# Side-chain changes in a minibinder against ATP synthase subunit delta

The site on bacterial ATP synthase subunit delta posed a problem of mixed chemistry. Its helices presented phenylalanine, leucine and valine beside acidic and basic side chains, so a binder had to cover a greasy surface while leaving the nearby charges either paired or solvated.

Target sequence: MLAQEVARKYAQALFMAVQEKGLIDIAYEQLEDLRKFIEKDNTLLNFLKAPQVLEENKIALMRDVFGKRLERLFIEFLVVLIVKHRMAHLAKIIDDFIRLVEAEKGIARATVIVANPLDDDQRQNLITRLAAKTDLTVQLEVKVDAGILGGMIVILHDEIIDGSVHHELEMIKKQLAKVKVV

Starting binder, 74 residues: NHGATDEEVAEARRRLRALGPHLRRIHAHLARFIRENDGDESPEEVEEDIERVRRIIIRAYRQYEAQLIRELNQ

Co-folded model of the target and the binder:
């Protein structure tokens, strides 16, 4: 089974358990916070992945760090990942889970890649346009990448809405590659 | 047959000492998380949680050291 398929299956199982127990709102808050914590510094994840660390110490760490700070369901899920040696997938599992929760709540998370930072007016205008396009509540994350030649790349779940000059150049390149007679 | 030389053991111990700064970074990161997410805990309870986490990290390190030394002596 491919690594992305493993992560998707664990995220789906967690989502079903969360939905069954009526924990959707709590899950969104707590697992989003966990996602941010893991993204900020990967030292915890590296410790939990390390084969040199005994499983009992990994479990004890999870319980003491998170036992009073996450719902028990999430702690037990993390223990399952430790026991099944799936901690390498944790970040992807959380990302996939958060997308399932956002779909259930009617939230669209959009990542926008731009060459220069957006001011507040530009940010709000984009949120309004995306909300109108999706008919959902939009949460916007902006990333600055000077490597795009202009415009912006908008990523909305699995869809890429690409208005960059780089994308237009690539589309022209693809059209030229289709010409079989020259 | 009887595996590791004194130099091999010393090298293993040097590698383990190099982990010290890394383990301190892990503890500091987790301590910050615990303090920022104290919930209903008193300041004393928060510091007790942080100390338990420290002891777990130290225990994990000592168990790994012991395992590595046993493997070198085989």
């Amino acid at each position: 089974m491919l690594a992305q398929e493993v992560a998707r299956k664990y995220a789906q199982a967690l989502f079903m358990a969360v939905q069954e127990k009526g924990l959707i709102d709590i899950a969104y808050e707590q697992l989003e916070d966990l996602r941010k914590f893991i993204e900020k510094d990967n030292t915890l994840l590296n410790f939990l992945k390390a084969p040199q660390v005994l499983e009992e110490n990994k479990i004890a760490l999870m319980r003491d760090v998170f036992g009073k700070r996450l719902e028990r369901l999430f702690i037990e899920f993390l223990v399952v990942l430790i026991v099944k040696h799936r901690m390498a997938h944790l970040a992807k599992i959380i990302d996939d889970f958060i997308r399932l929760v956002e779909a259930e709540k009617g939230i669209a998370r959009a990542t926008v890649i731009v060459a220069n930072p957006l001011d507040d007016d530009q940010r709000q205008n984009l949120i309004t346009r995306l909300a109108a396009k999706t008919d959902l509540t939009v949460q916007l994350e902006v990333k600055v990448d000077a490597g795009i030649l202009g415009g912006m790349i908008v990523i909305l779940h699995d869809e890429i809405i690409d208005g960059s000059v780089h994308h237009e150049l690539e589309m022209i390149k693809k059209q030229l590659a289709k010409v079989k007679v020259v | 047959n009887h595996g590791a030389t004194d130099e091999e053991v010393a090298e293993a111990r040097r590698r383990l000492r190099a982990l010290g700064p890394h383990l301190r970074r892990i503890h500091a990161h987790l301590a910050r998380f615990i303090r920022e997410n104290d919930g209903d805990e008193s300041p004393e309870e928060v510091e007790e949680d942080i100390e338990r986490v420290r002891r777990i990290i130290i225990r994990a390190y000592r168990q790994y050291e012991a395992q590595l030394i046993r493997e070198l002596n085989q």

The binder addressed the site with two helices and their connecting loop. Each variant was built on the current lead, initially the starting design, and compared with it. All structures and binding outcomes here were predicted by computer, and none was measured.

1. The change p.Asp49Trp, in the binder's second helix, weakened predicted binding. Asp49 had formed salt bridges with target Lys68 and Arg69, whereas the tryptophan variant could not be placed reliably on the target. Lost charge pairing, added bulk or both may have been responsible. The starting design remained the current lead.

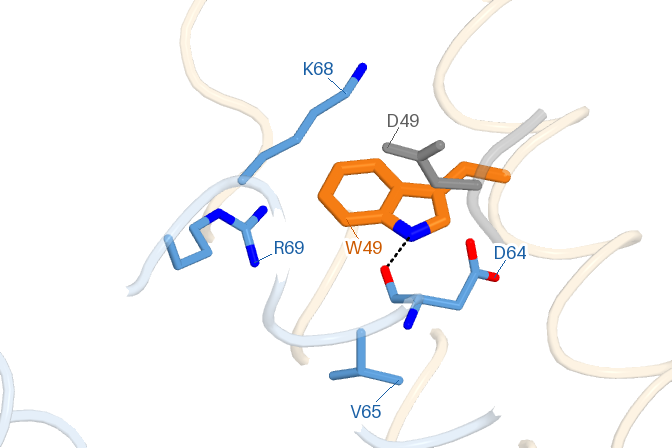
Close-up of p.Asp49Trp, with the old side chain gray, the new one orange, and target Asp64, Val65, Lys68 and Arg69 blue. Only one of the repeated predictions is pictured each time, with dashes for its possible hydrogen bonds; a bond that most other predictions lack is treated as absent in the text.

2. With p.His29Tyr, in the first helix, predicted binding was essentially unchanged. Like histidine, tyrosine lay against target Phe37 and Asp41, and it also reached Thr43 and hydrogen-bonded to the Phe37 backbone. Binder Leu30 and Ala60, however, lost touch with target Leu44 and Phe47 respectively, perhaps cancelling the gains. The change was not kept.

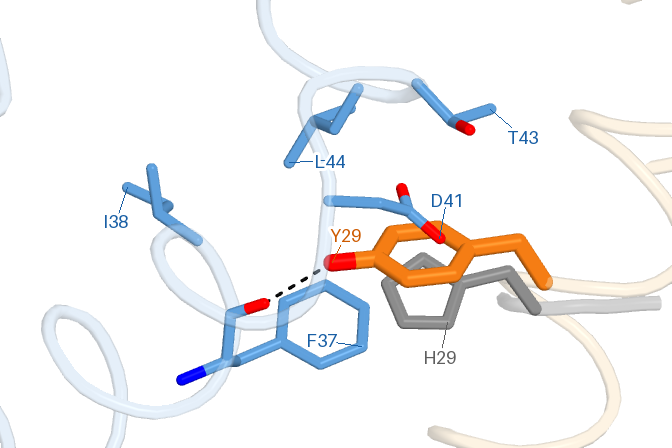
The change p.His29Tyr beside target Phe37, Asp41 and Thr43.

3. Combining p.Ile34Thr and p.Glu41Ile gave weaker predicted binding, and neither was retained. Binder Ile34 had rested against target Arg69, while Glu41, in the loop, had paired with target Lys68 and Arg69. No dependable model of the new complex emerged. Removing an acid from this basic patch was a plausible cost, but the two effects could not be separated.

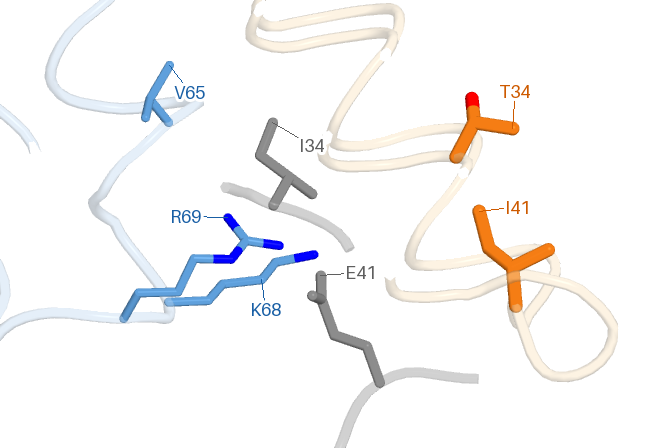
The changes p.Ile34Thr and p.Glu41Ile, laid onto the earlier design's pose, with target Val65, Lys68 and Arg69.

4. Predicted binding became stronger with p.Asp49Ile, which entered the current lead. Isoleucine gave up the salt bridges to target Lys68 and Arg69 and instead touched target Asp64, while binder Ile34 gained contact with target Val65 and a backbone hydrogen bond to Arg69. A neutral side chain may have suited the neighbourhood of the target's Asp64 better than another acid, suggesting that tryptophan's problem had been its size or shape.

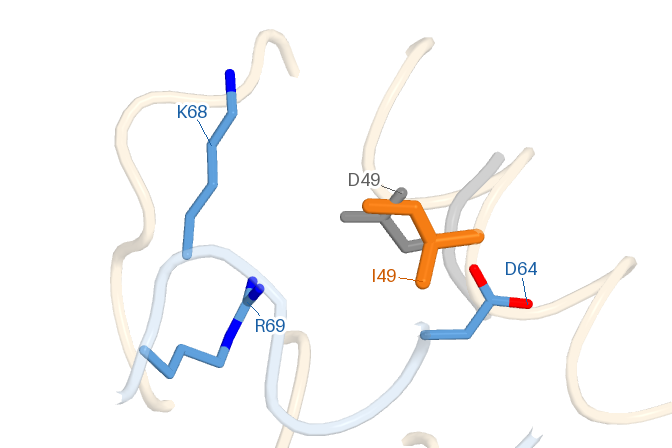
The change p.Asp49Ile near target Asp64, Lys68 and Arg69.

5. The p.Ile56Ser variant was predicted to bind far more weakly and was dropped. From the second helix, Ile56 had covered target Asn57, Ala60 and Leu61. With serine the binding arrangement was uncertain, probably because a small polar group could not replace that hydrophobic packing.

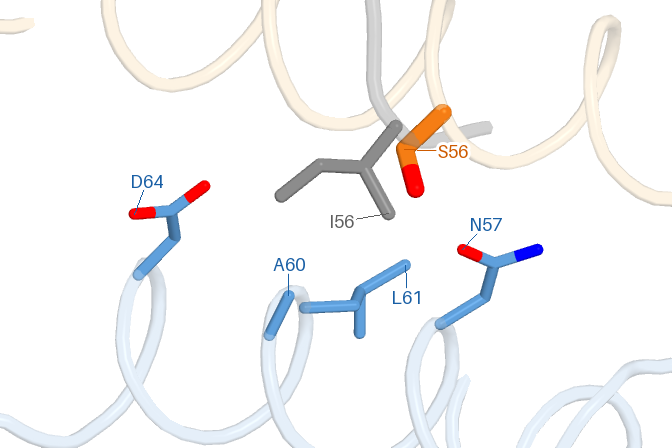
The change p.Ile56Ser opposite target Asn57, Ala60, Leu61 and Asp64.

6. Introducing p.His29Leu strengthened predicted binding, and the change was carried forward. Leucine kept histidine's target partners, Phe37 and Asp41. Nearby, binder Ile26 gained target Leu44, and binder Leu30 lost target Phe37. Since tyrosine had added contacts here without benefit, the advantage may have come from setting a wholly nonpolar side chain against the phenyl ring.

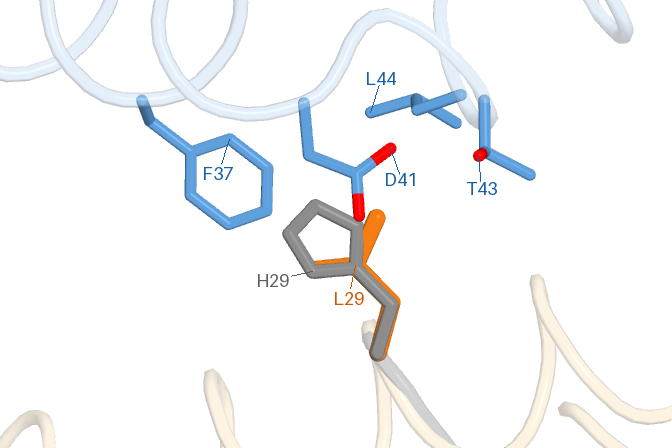
The change p.His29Leu with target Phe37, Asp41, Thr43 and Leu44.

7. Together, p.Glu41Met and p.Gln63Asn made predicted binding much weaker, so the current lead stood. Binder Glu41 had touched target Lys68 and paired with Arg69; binder Gln63 had lain against target Leu54 and hydrogen-bonded to Asn57. The variant had no trustworthy placement. One change removed a charge and the other shortened an amide's reach, and either could have contributed.

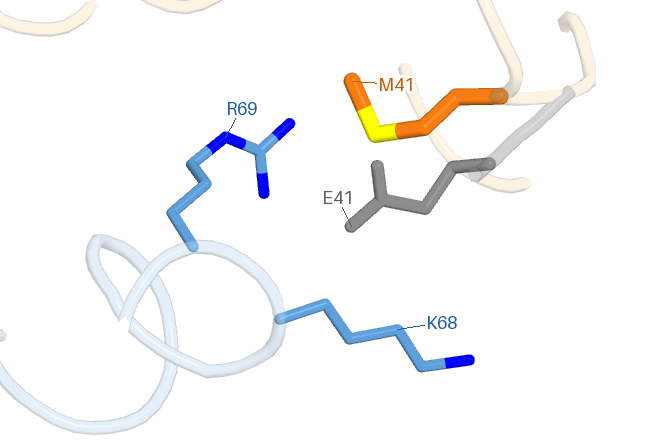
The change p.Glu41Met, laid onto the earlier design's pose, with target Lys68 and Arg69.

8. Weaker predicted binding followed p.Asn37Gln in the binder's loop. Glutamine still lay against target Arg69 but lacked the backbone hydrogen bond that asparagine had made with it. The extra methylene may have disturbed the local geometry, and a new hydrogen bond from binder Arg25 to target Thr43 evidently did not compensate. Asparagine stayed.

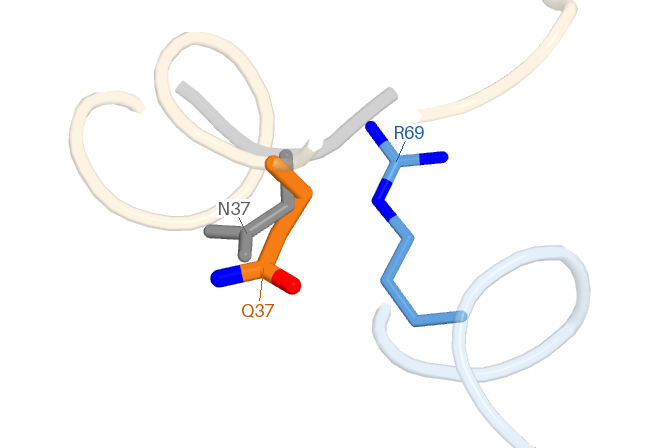
The change p.Asn37Gln beside target Arg69.

9. The pair p.Ile26Leu and p.Glu41Leu left predicted binding about where it had been and was not adopted. Binder Leu26 met target Thr43, Leu44 and Phe47, as isoleucine had. Binder Leu41 still touched target Lys68 but could not form glutamate's salt bridge to Arg69. The changes might have been individually neutral or might have offset each other.

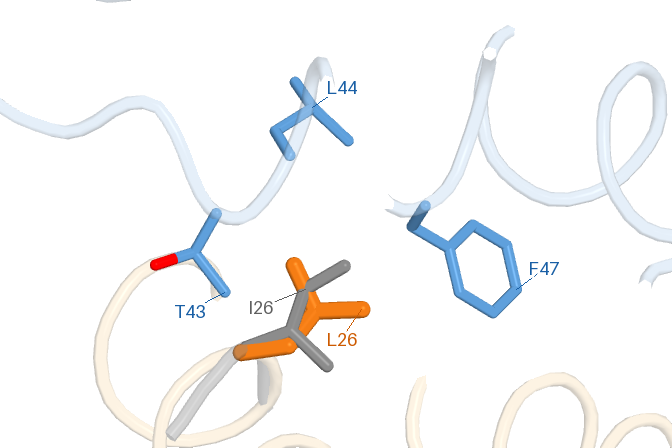
The change p.Ile26Leu with target Thr43, Leu44 and Phe47.

10. Predicted binding was far weaker with p.Ile49Trp. Isoleucine had only grazed target Asp64, yet tryptophan again left the complex poorly defined. No charge was removed this time, which supported the inference that the indole was too bulky for this position. The current lead kept Ile49.

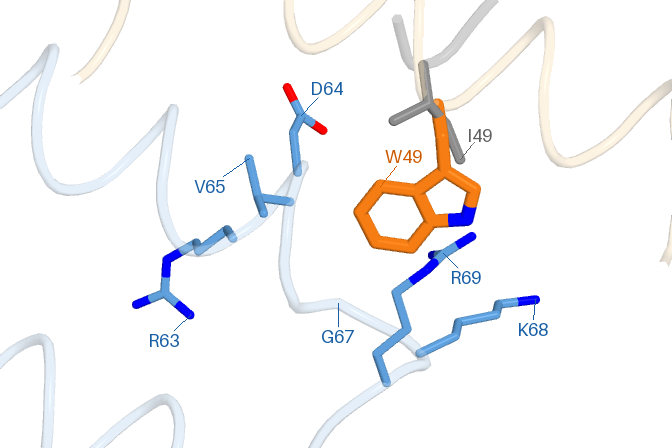
The change p.Ile49Trp, laid onto the earlier design's pose, near target Asp64, Val65, Lys68 and Arg69.

11. The loop change p.Asp38Pro produced stronger predicted binding and joined the current lead. Both aspartate and proline merely brushed target Arg69. Binder Ile34 lost its backbone hydrogen bond to that arginine, and binder Ala60 lost target Phe47, so the contacts did not explain the gain. Proline may have stiffened the loop in a useful conformation.

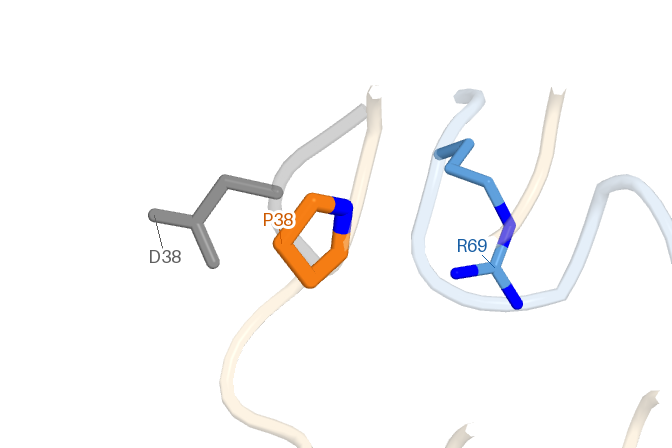
The change p.Asp38Pro near target Arg69.

12. With p.Phe33Val, predicted binding weakened sharply, and the variant was set aside. From the first helix, the ring had spanned target Phe37, Val65, Phe66 and Arg69, whereas valine reached only Phe37. The smaller side chain presumably left much of this aromatic and aliphatic patch uncovered.

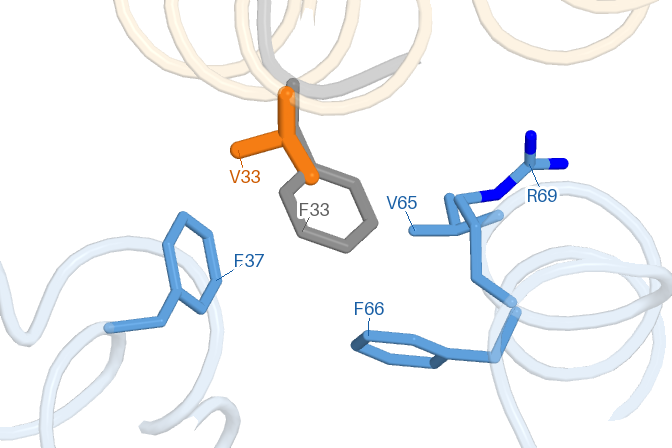
The change p.Phe33Val among target Phe37, Val65, Phe66 and Arg69.

13. In the second helix, p.Val53Phe led to much weaker predicted binding. Valine had sat against target Leu61; phenylalanine lay against Asp64 and Val65 instead. Binder Asn37 and Ile49 also lost their packing against target Arg69 and Asp64 respectively, as though the ring had wedged the surfaces apart. Valine was retained.

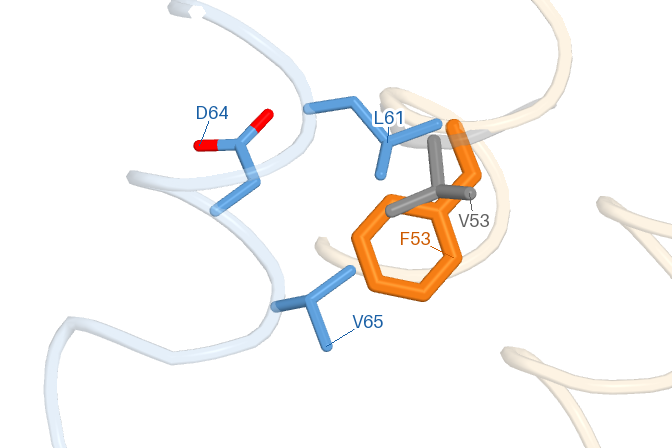
The change p.Val53Phe opposite target Leu61, Asp64 and Val65.

14. On its own, p.Glu41Leu greatly weakened predicted binding and was discarded. Glutamate had touched target Lys68 and paired with Arg69, and without it no convincing complex was obtained. That suggested a role for the acid. The same change had been tolerated in variant 9, however, so its cost may have depended on binder residue 26 or on the proline now in the loop.

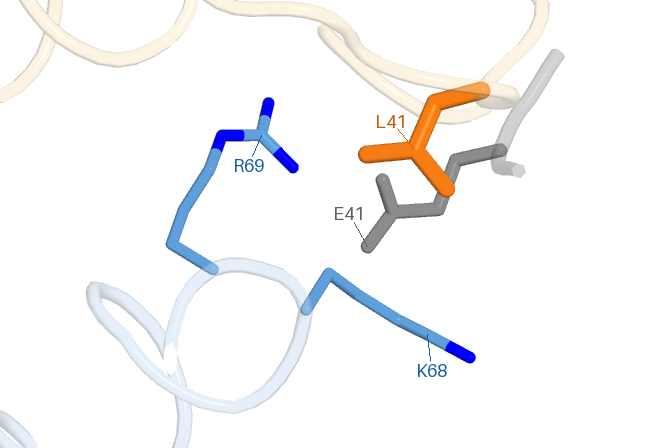
The change p.Glu41Leu beside target Lys68 and Arg69.

15. The variant carrying p.Leu19Phe and p.Ile26Leu was predicted to bind more strongly and became the current lead. Binder Leu19 had lacked a consistent partner, but phenylalanine reached target Gln52 and Val53. Binder Leu26 kept target Thr43 and Phe47 and added Leu44, which Ile26 was by then no longer touching. Binder His22 and Ala60 also picked up target Thr43 and Phe47 respectively. Broader packing probably helped, although neither change could be credited alone.

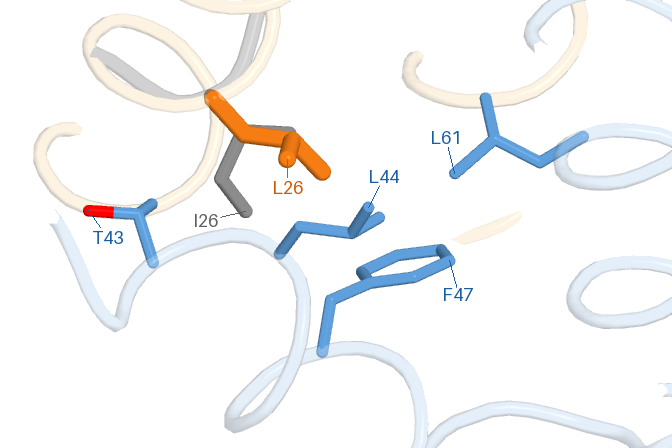
The change p.Ile26Leu with target Thr43, Leu44, Phe47 and Leu61.

16. Predicted binding weakened with p.Leu30Phe, which was not carried forward. The ring met the same target residues as leucine: Leu44, Leu61 and Val65. Binder Gln63 gained a hydrogen bond to target Glu56, but binder Leu29 lost target Asp41, and binder Ala60 shifted from target Phe47 to Asn57. Extra volume in an already filled space may have displaced the helices.

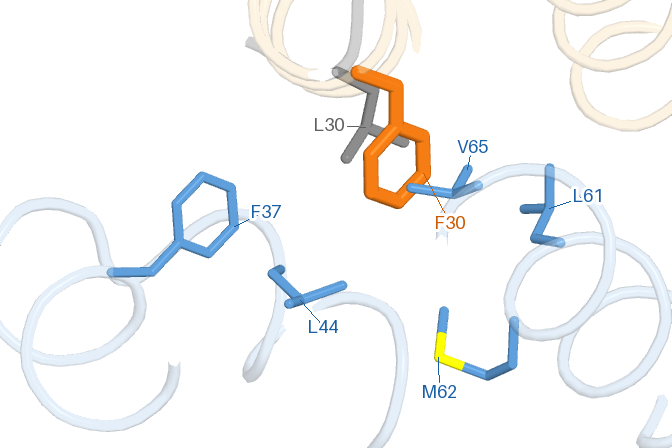
The change p.Leu30Phe among target Phe37, Leu44, Leu61 and Val65.

The best design overall was variant 15, carrying p.Leu19Phe, p.Ile26Leu, p.His29Leu, p.Asp38Pro and p.Asp49Ile. Its predicted binding was far stronger than that of the starting design, and its interface was modelled with confidence.

Final sequence: NHGATDEEVAEARRRLRAFGPHLRRLHALLARFIRENPGDESPEEVEEIIERVRRIIIRAYRQYEAQLIRELNQ

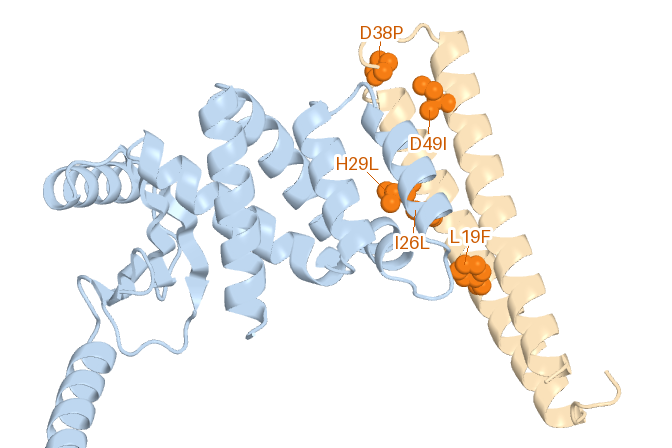
The whole final complex, with the target pale blue, the binder pale orange and side chains that differ from the start as orange spheres.

Against this target, the predictions favored a hydrophobic core of carefully matched sizes. On the binder, that meant aromatic Phe33 across target Phe37, Val65 and Phe66, aliphatic Leu30, Val53 and Ile56 around target Leu61, and nonpolar Leu29 against target Phe37. Binder Phe19 and Leu26 were favored as a pair, covering target Val53 and Phe47. At the charged margin, the preferred binder residues were a moderately sized, neutral Ile49 beside target Asp64, and a loop with Pro38 that presented Asn37 and acidic Glu41 to target Arg69. The predictions argued against small replacements at binder positions 33 and 56, bulky aromatics at 30, 49 and 53, a longer amide at 37 and, in most settings tried, removing the acid at 41.